Biochemist: The target is a cyclic nucleotide-binding domain-containing protein from an Actinomycetota bacterium: MTTQIGLFRNARHVRDLAPGEVLFTVGDHGDAMFSVLEGSISLLDGDRLVEAVGPGGIIGELVLVEPGPRSLHAVATAPTRVAVVGEQEFHFLVQEHPSFALSVMKVMAERLRRNDATARGATPPASA

The starting minibinder is: EDELYAKFEALTQKLIEKLNIDDESIFFDEDEDGNTVMYALFYTKTGDTFSATLRQKKDGKIYEASSKKIIQ

Here is the predicted structure of the unmutated complex.
């Protein structure tokens, strides 16, 4: 089960994307993360699908934790709406809502474990 | 959620007008005790940022409200 964050479902700063529209690409300067409200965003490393992110999922959190360029491509695969969460909002929520920070950490841990499993090749996760 | 947002606006409308707010970011969730919580940032036209947090028990009673200027 992928960690879901419902904090943003009533967010006022949103962006709508058509299918195929790019949210960001590798190398872009980023200062925001996004939460999927409706639809789906695919995270891609080159042509490889890393993760499909649906409602309640977050995208692009890494640049708020460790500043740097975007490391993946993020592309809408359906009509999609995302909440836009900037640096000030992120820091405010980390300070005032510690459970949000833990949820972000859990998402990052899930993504790290997925990446480690992929790097080891075809070893099935069920052996965990 | 819509009801809590309406109560938040009612409680803070005078402050929003006095502070000449340009933009806002508003978030809702539950805290560790199951209370509904609203987290808000308000951005003024002069570049100041203010925060507000409103906590509401399941019975609808507001039991905590705070606001402060964010110091950078």
């Amino acid at each position: 089960m992928t960690t879901q964050i419902g904090l943003f479902r009533n967010a006022r700063h949103v962006r709508d994307l058509a299918p195929g529209e790019v949210l960001f690409t590798v190398g872009d300067h980023g200062d925001a993360m996004f939460s999927v409200l409706e639809g789906s965003i695919s995270l891609l490393d080159g042509d490889r699908l890393v993760e499909a992110v649906g409602p309640g999922g977050i995208i692009g959190e890494l640049v708020l934790v460790e500043p740097g360029p975007r490391s993946l491509h993020a592309v809408a695969t359906a009509p999609t709406r995302v909440a836009v969460v900037g640096e000030q909002e992120f820091h405010f929520l980390v300070q005032e809502h510690p459970s949000f920070a833990l949820s972000v950490m859990k998402v990052m841990a899930e993504r790290l474990r997925r990446n480690d499993a992929t790097a080891r090749g075809a070893t099935p996760p069920a052996s965990a | 959620e819509d009801e809590l947002y309406a109560k938040f606006e009612a409680l803070t409308q005078k402050l929003i007008e006095k502070l000449n707010i340009d933009d806002e970011s508003i978030f809702f969730d539950e805290d560790e005790d199951g209370n509904t919580v609203m987290y808000a940032l308000f951005y003024t036209k002069t570049g100041d940022t203010f925060s507000a947090t409103l906590r509401q028990k399941k019975d609808g009673k507001i039991y905590e409200a705070s606001s402060k200027k964010i110091i950078q």

Structural biologist: All structures and binding changes here are computed predictions, with no measurement to confirm them.

Biochemist: What does E1V/E24N/L41A/R55E do to the binder?

Structural biologist: Binder loop residues Glu1 and Glu24 form salt bridges with target Arg9 and Arg12. Strand residue Leu41 rests against target Glu89 and Phe92, while Arg55 has no regular partner. Predicted binding is reduced, and the complex cannot be modelled reliably. Lost charge pairing and a smaller hydrophobic side chain could both contribute, so we keep the start as the working design.

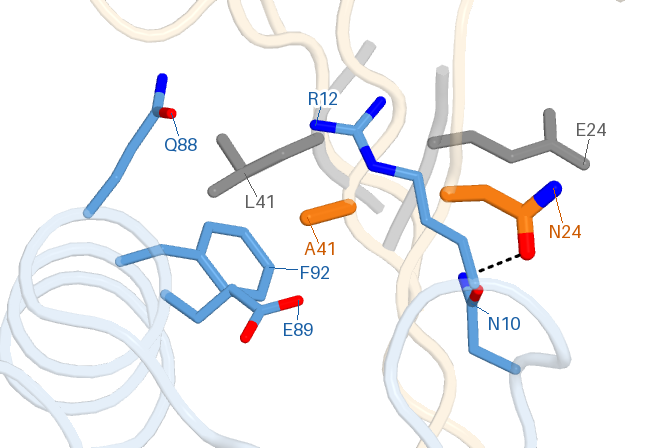
E24N and L41A near target Arg12, Glu89 and Phe92, with old side chains gray, new ones orange and target residues blue. Only one of the repeated predictions is pictured each time, with dashes for its possible hydrogen bonds; a bond that most other predictions lack is treated as absent in the text.

Biochemist: And Y5N/Y43I?

Structural biologist: Tyr5, in the binder's helix, makes no lasting contact; Tyr43, on its second strand, hydrogen-bonds to target Glu89. This variant has reduced predicted binding and an uncertain placement. Isoleucine cannot supply that bond, though replacing Tyr5 might also disturb the binder's fold.

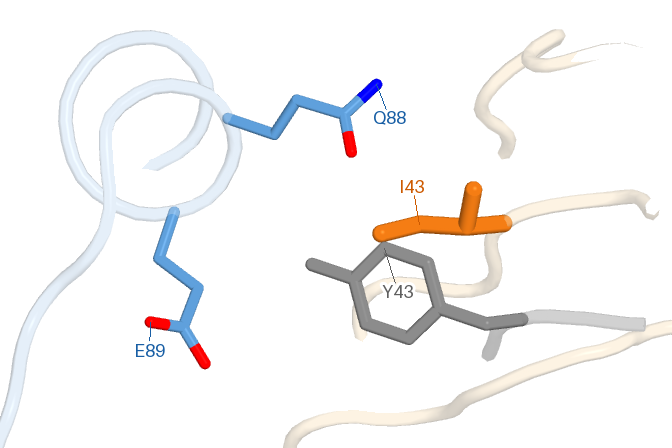
Y43I beside target Gln88 and Glu89.

Biochemist: What if that position stays aromatic, in Y43W/A52G?

Structural biologist: Besides replacing Tyr43, this changes binder Ala52, which grazes target Phe92. Predicted binding is reduced, with no dependable structure. Tryptophan may not reproduce the hydroxyl's bond to target Glu89, and glycine tends to destabilize strands.

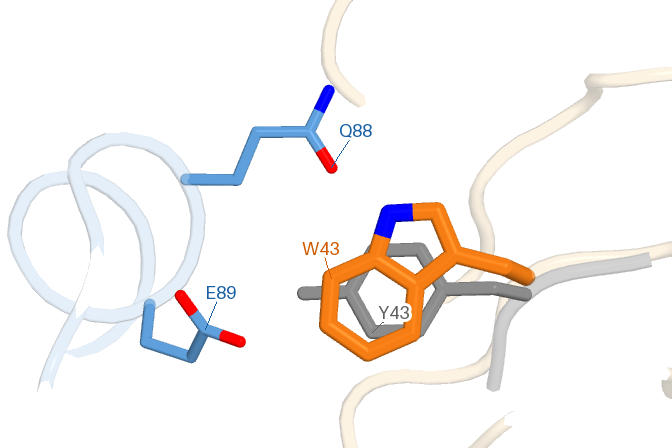
Y43W overlaid on the earlier design's pose, with target Gln88 and Glu89.

Biochemist: How does F28H/Y39N fare?

Structural biologist: Binder Phe28, on the first strand, lies against target Asn10 and bonds backbone to backbone with target Leu7. Binder Tyr39, on the second, touches target Leu7, Phe92, Leu93, Glu96 and His97, hydrogen-bonding to the last. The result is reduced predicted binding and no trustworthy arrangement. Both replacements are more polar, but their effects cannot be separated.

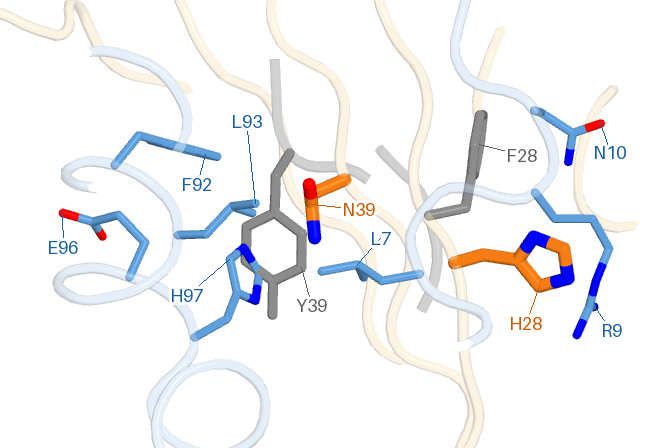
F28H and Y39N among target Leu7, Asn10, Phe92 and His97.

Biochemist: What about D29Q/A52W?

Structural biologist: Binder Asp29 sits against target Leu7 and hydrogen-bonds to target His97; binder Ala52 only skims target Phe92. Predicted binding is reduced, and the docking is unclear. The longer, neutral glutamine may suit the histidine less well, or tryptophan may crowd its surroundings.

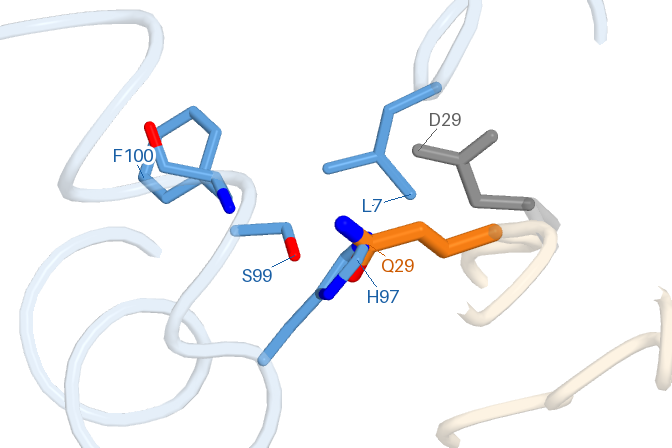
D29Q superimposed on the earlier design's pose, near target Leu7 and His97.

Biochemist: Suppose the rings grow, with F27W/F28W?

Structural biologist: Binder Phe27 nestles among target Leu7, Phe8, Glu89 and Leu93, next to Phe28 with its backbone bond to target Leu7. Predicted binding is essentially unchanged. Binder Trp27 also reaches target Phe92, and Trp28 meets target Arg9 and Asn10 but loses the backbone bond. Gains and losses may cancel, and the start remains the working design.

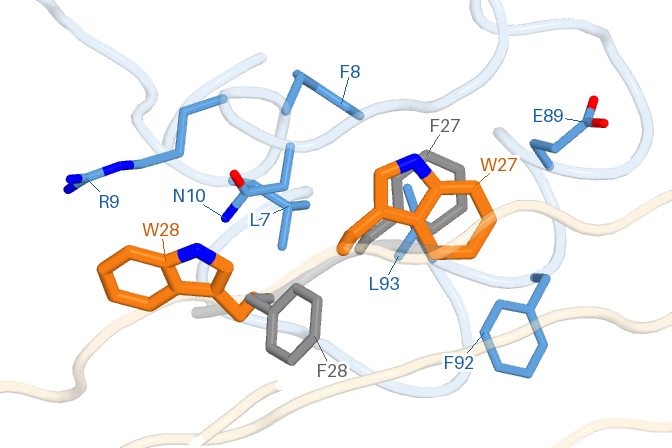
F27W and F28W with target Leu7, Phe8, Arg9, Asn10 and Phe92.

Biochemist: What happens with E24L/Y39S?

Structural biologist: These replace the binder's salt bridge to target Arg12 and its tyrosine spanning the patch around target Phe92. The variant leaves predicted binding about unchanged and is not kept. Binder Leu24 still leans on Arg12, while Ser39 still touches Phe92 and bonds to target His97. Binder Asp29 gains a bond to target Ser99. Such compensation may be why the original charge and ring are dispensable here.

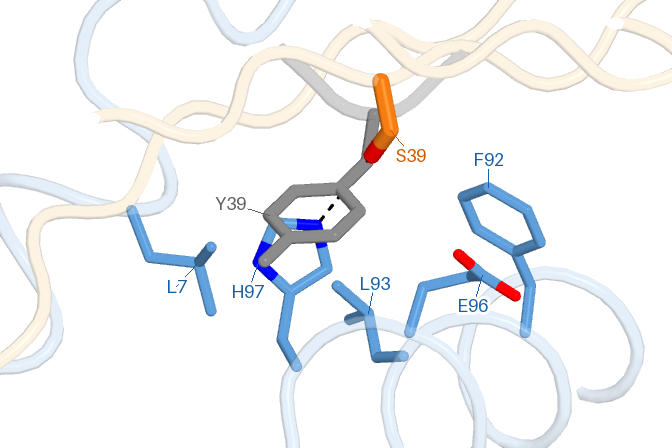
Y39S near target Leu7, Phe92, Leu93, Glu96 and His97.

Biochemist: And F28E/T49L?

Structural biologist: Binder Phe28 contacts target Leu7 and Asn10, and Thr49, on the third strand, hydrogen-bonds to target Gln88. Predicted binding is improved, making this the working design. Binder Glu28 keeps the backbone bond to Leu7, forms a salt bridge with target Arg9 and hydrogen-bonds to Asn10. Binder Leu49 only brushes Gln88, while Phe27 and Ile70 now meet target Phe92. A carboxylate plausibly suits the polar Arg9 and Asn10 better than a ring, although neither mutation is tested alone.

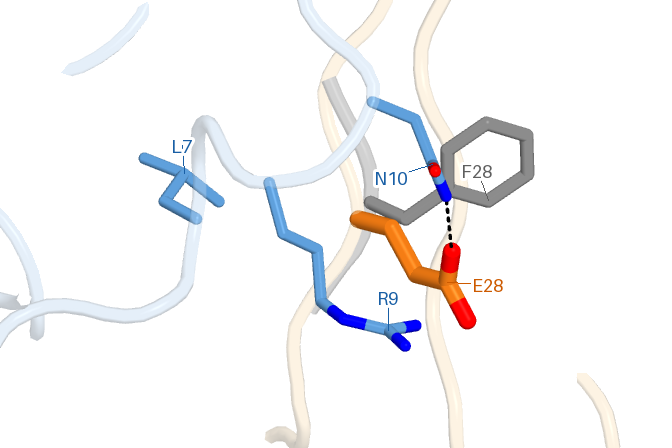
F28E alongside target Leu7, Arg9 and Asn10.

Biochemist: From there, what does D23T/E24A give?

Structural biologist: In the binder's loop, Asp23 hydrogen-bonds to target His13 and Glu24 pairs with target Arg12. Predicted binding is greatly reduced, with no reliable model of the complex. Since Leu24 was tolerated earlier, losing the salt bridge seems an incomplete explanation; losing Asp23 or shortening residue 24 may matter more.

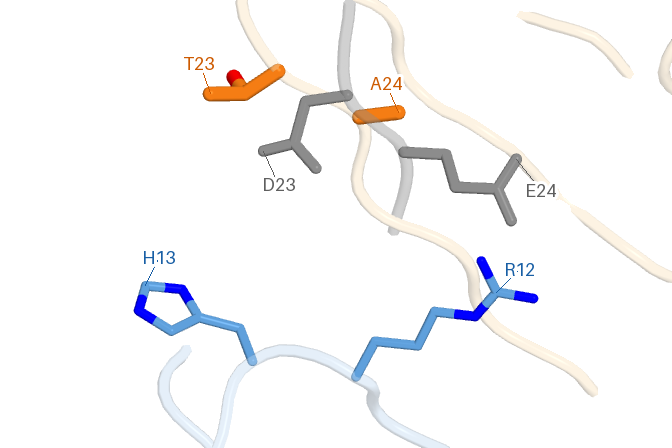
D23T and E24A beside target Arg12 and His13.

Biochemist: How about L49R/K68L?

Structural biologist: Binder Leu49 lightly touches target Gln88, and Lys68, on the fourth strand, forms a salt bridge with target Glu96. Here predicted binding is sharply reduced and the binder's position is unresolved. Leucine cannot pair with the glutamate, a plausible cost, though Arg49 may also fit poorly.

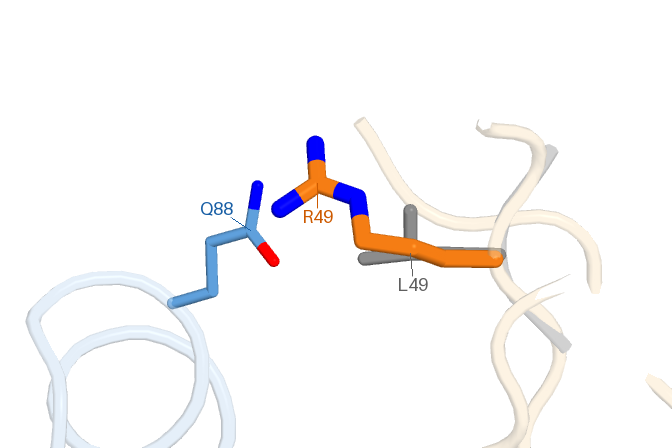
L49R next to target Gln88.

Biochemist: What of the conservative pair D23E/D29N?

Structural biologist: These binder aspartates hydrogen-bond to target His13 and His97, respectively. Predicted binding is strongly reduced, leaving no credible docking. One mutation adds length and the other removes charge, so at least one site may need aspartate's particular reach or charge.

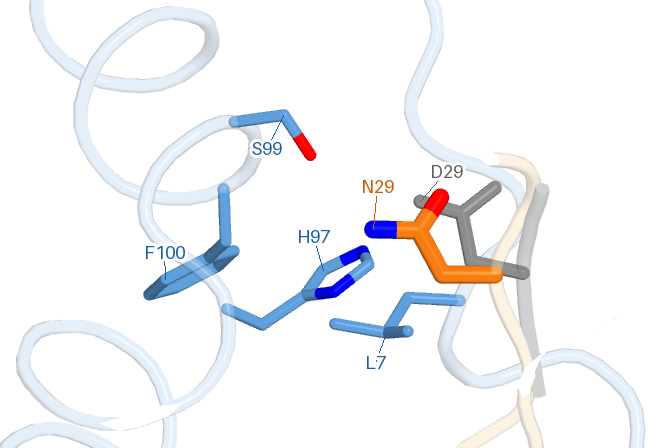
D29N laid over the earlier design's pose, near target Leu7 and His97.

Biochemist: And D23E/E24F?

Structural biologist: Both change the binder loop facing target His13 and Arg12. Again predicted binding is greatly reduced, without a dependable structure. Every variant replacing Asp23 has fared badly, suggesting that its short carboxylate matters, but each carries another mutation, here a bulky ring in place of a charge.

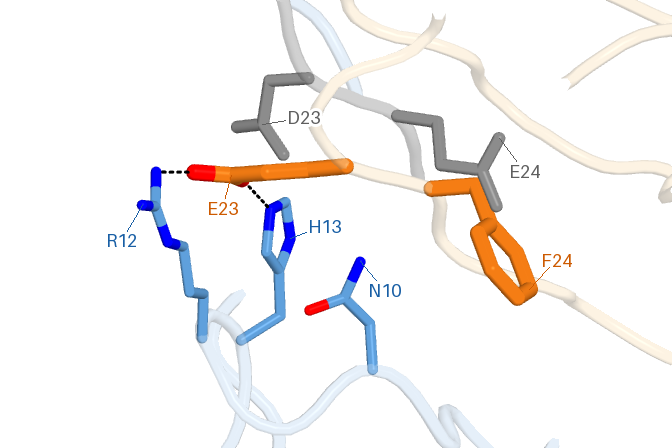
D23E and E24F near target Asn10, Arg12 and His13.

Biochemist: What does S25N/Q56R do?

Structural biologist: Binder Ser25, on the first strand, hydrogen-bonds to target Glu89; Gln56 has no consistent partner. With improved predicted binding, this becomes the working design. Binder Asn25 bonds to the backbone of target Arg12 and to target His13, which binder Asp23 and Tyr43 now also lie against. Binder Tyr5 gains a bond to target Asn10. An amide can both donate and accept hydrogen bonds, which probably suits this polar edge. Arg56 stays clear of the target, though an indirect contribution is possible.

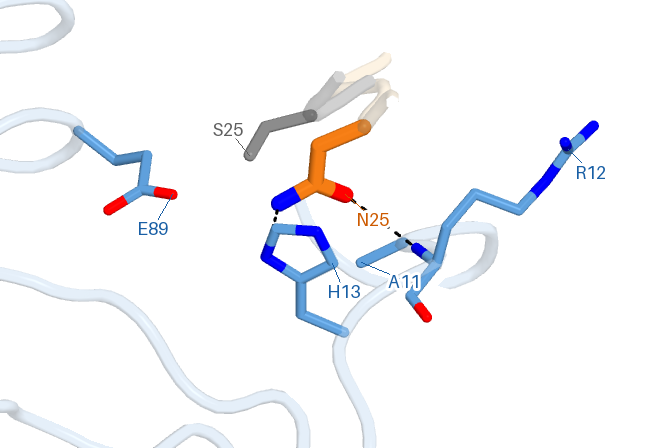
S25N with target Ala11, Arg12, His13 and Glu89.

Biochemist: Then N25Y/Y39Q?

Structural biologist: Binder Asn25 makes those bonds to target Arg12 and His13. Binder Tyr39 touches target Phe92 and bonds to His97 and the Glu96 backbone. Predicted binding is much reduced. Binder Tyr25 rests on target His13 and Glu89 without the hydrogen bonds, while Gln39 keeps Phe92 and His97 but loses Glu96. The tolerated Ser39 made similar contacts, so position 25 is the likelier cause.

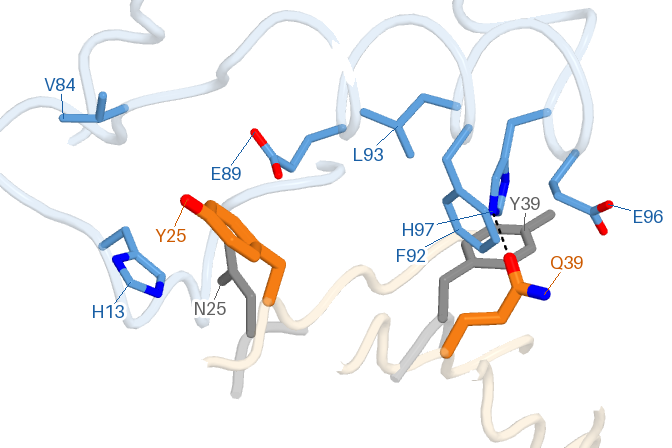
N25Y and Y39Q with target His13, Glu89, Phe92, Glu96 and His97.

Biochemist: How does Y5F/F27V/E28Q/V37I turn out?

Structural biologist: Binder Tyr5 and Glu28 bond to target Asn10, and Glu28 also pairs with target Arg9. Binder Phe27 fills the patch around target Leu7, Phe8 and Leu93, while Val37, on the second strand, skims target His97. Predicted binding is severely reduced, and the placement is uncertain. Losing a hydroxyl, a ring and a charge together could weaken this whole region.

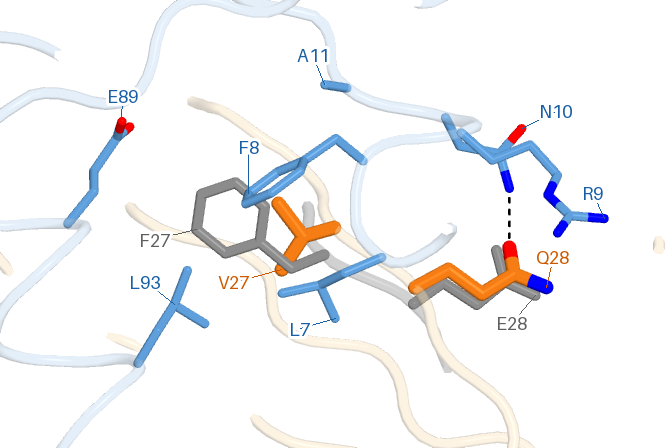
F27V and E28Q among target Leu7, Phe8, Arg9, Asn10 and Leu93.

Biochemist: What about N20D/V37I?

Structural biologist: Binder loop residue Asn20 has no lasting target contact, and Val37 only a marginal one with target His97. Predicted binding is nearly unchanged, so the working design stays. Neither new residue engages the target consistently, suggesting that Ile37 was not the main problem in the previous variant.

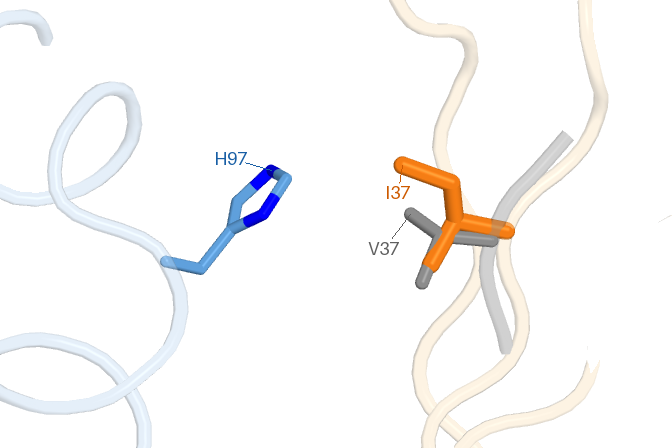
V37I near target His97.

Biochemist: And V37I/I71K?

Structural biologist: Binder Val37 grazes target His97, while Ile71, near the binder's end, has no regular partner. This too leaves predicted binding roughly unchanged and is not kept. Binder Ile37 just reaches His97, Lys71 finds no steady contact, and Tyr39 stops leaning on target Glu96. Both mutated positions appear peripheral.

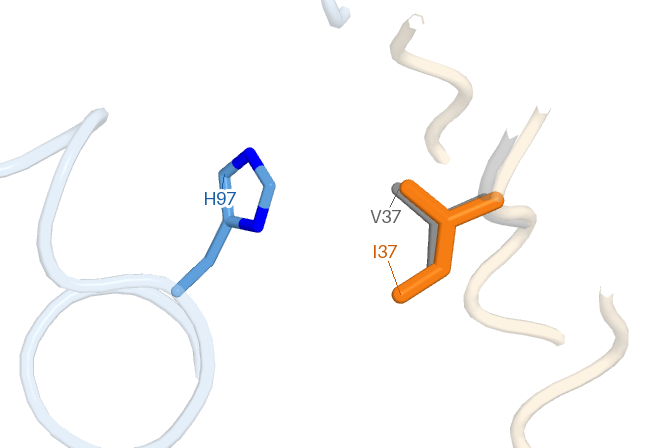
V37I beside target His97.

Biochemist: What comes of E1D/I21V/T44D/T53V?

Structural biologist: In the working design, none of these binder residues touches the target consistently. Glu1 and Ile21 lie in loops, Thr44 and Thr53 in strands. Predicted binding is improved, and all four are kept. Only Val53 reaches the target, brushing Phe92. Binder Tyr39 gains contact with target Leu93, and Tyr43 with target Gln88. Binder Asn25 shifts its bond to the backbone of target His13, while Tyr5 loses target Asn10. These small changes do not clearly explain the gain.

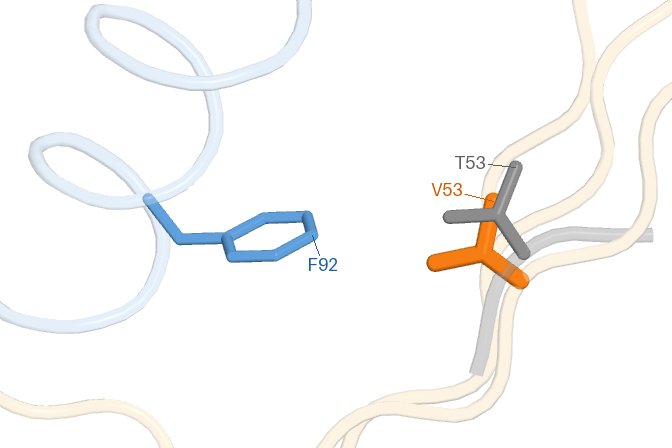
T53V near target Phe92.

Biochemist: Which design is best overall?

Structural biologist: That one, combining F28E/T49L, S25N/Q56R and E1D/I21V/T44D/T53V. Its predicted binding is greatly improved over the start, with a confidently modelled interface. Its sequence is: DDELYAKFEALTQKLIEKLNVDDENIFEDEDEDGNTVMYALFYDKTGDLFSAVLRRKKDGKIYEASSKKIIQ

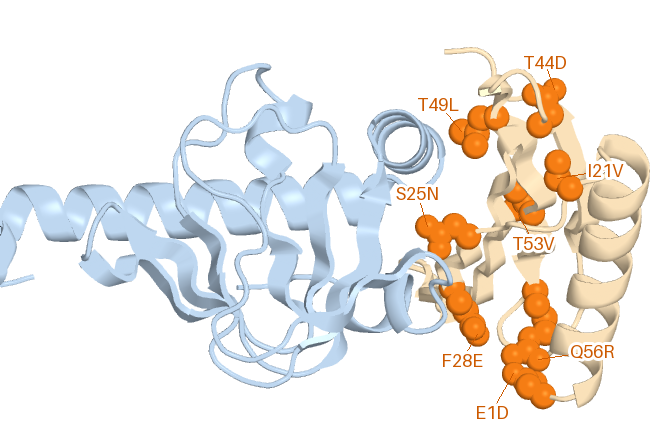
The final complex, with the target pale blue, the binder pale orange and side chains that differ from the start as orange spheres.

Biochemist: So what does this target want from a binder?

Structural biologist: The predictions favor a hydrophobic center with well-matched polar edges. At the center, an aromatic residue at binder position 27 covers target Leu7, Phe8 and Leu93, while binder Tyr39, Leu41 and Ile70 gather around target Phe92. Position 39 can accept serine, which preserves its bond to target His97.

Along one edge, they favor binder Glu28 for target Arg9 and Asn10, with its backbone bonded to target Leu7, and binder Asp23 and Asn25 for the stretch at target Arg12 and His13. Binder Glu24 pairs with Arg12, though leucine is tolerated. Elsewhere, they favor keeping binder Asp29 at target His97, Lys68 at target Glu96, and Tyr43 beside target Gln88 and Glu89.

They argue against replacing either of those aspartates, even conservatively, putting a ring at binder position 25, shrinking Phe27 or Leu41, and removing the charge of Lys68. Because every variant combines mutations, each single-position preference remains an inference.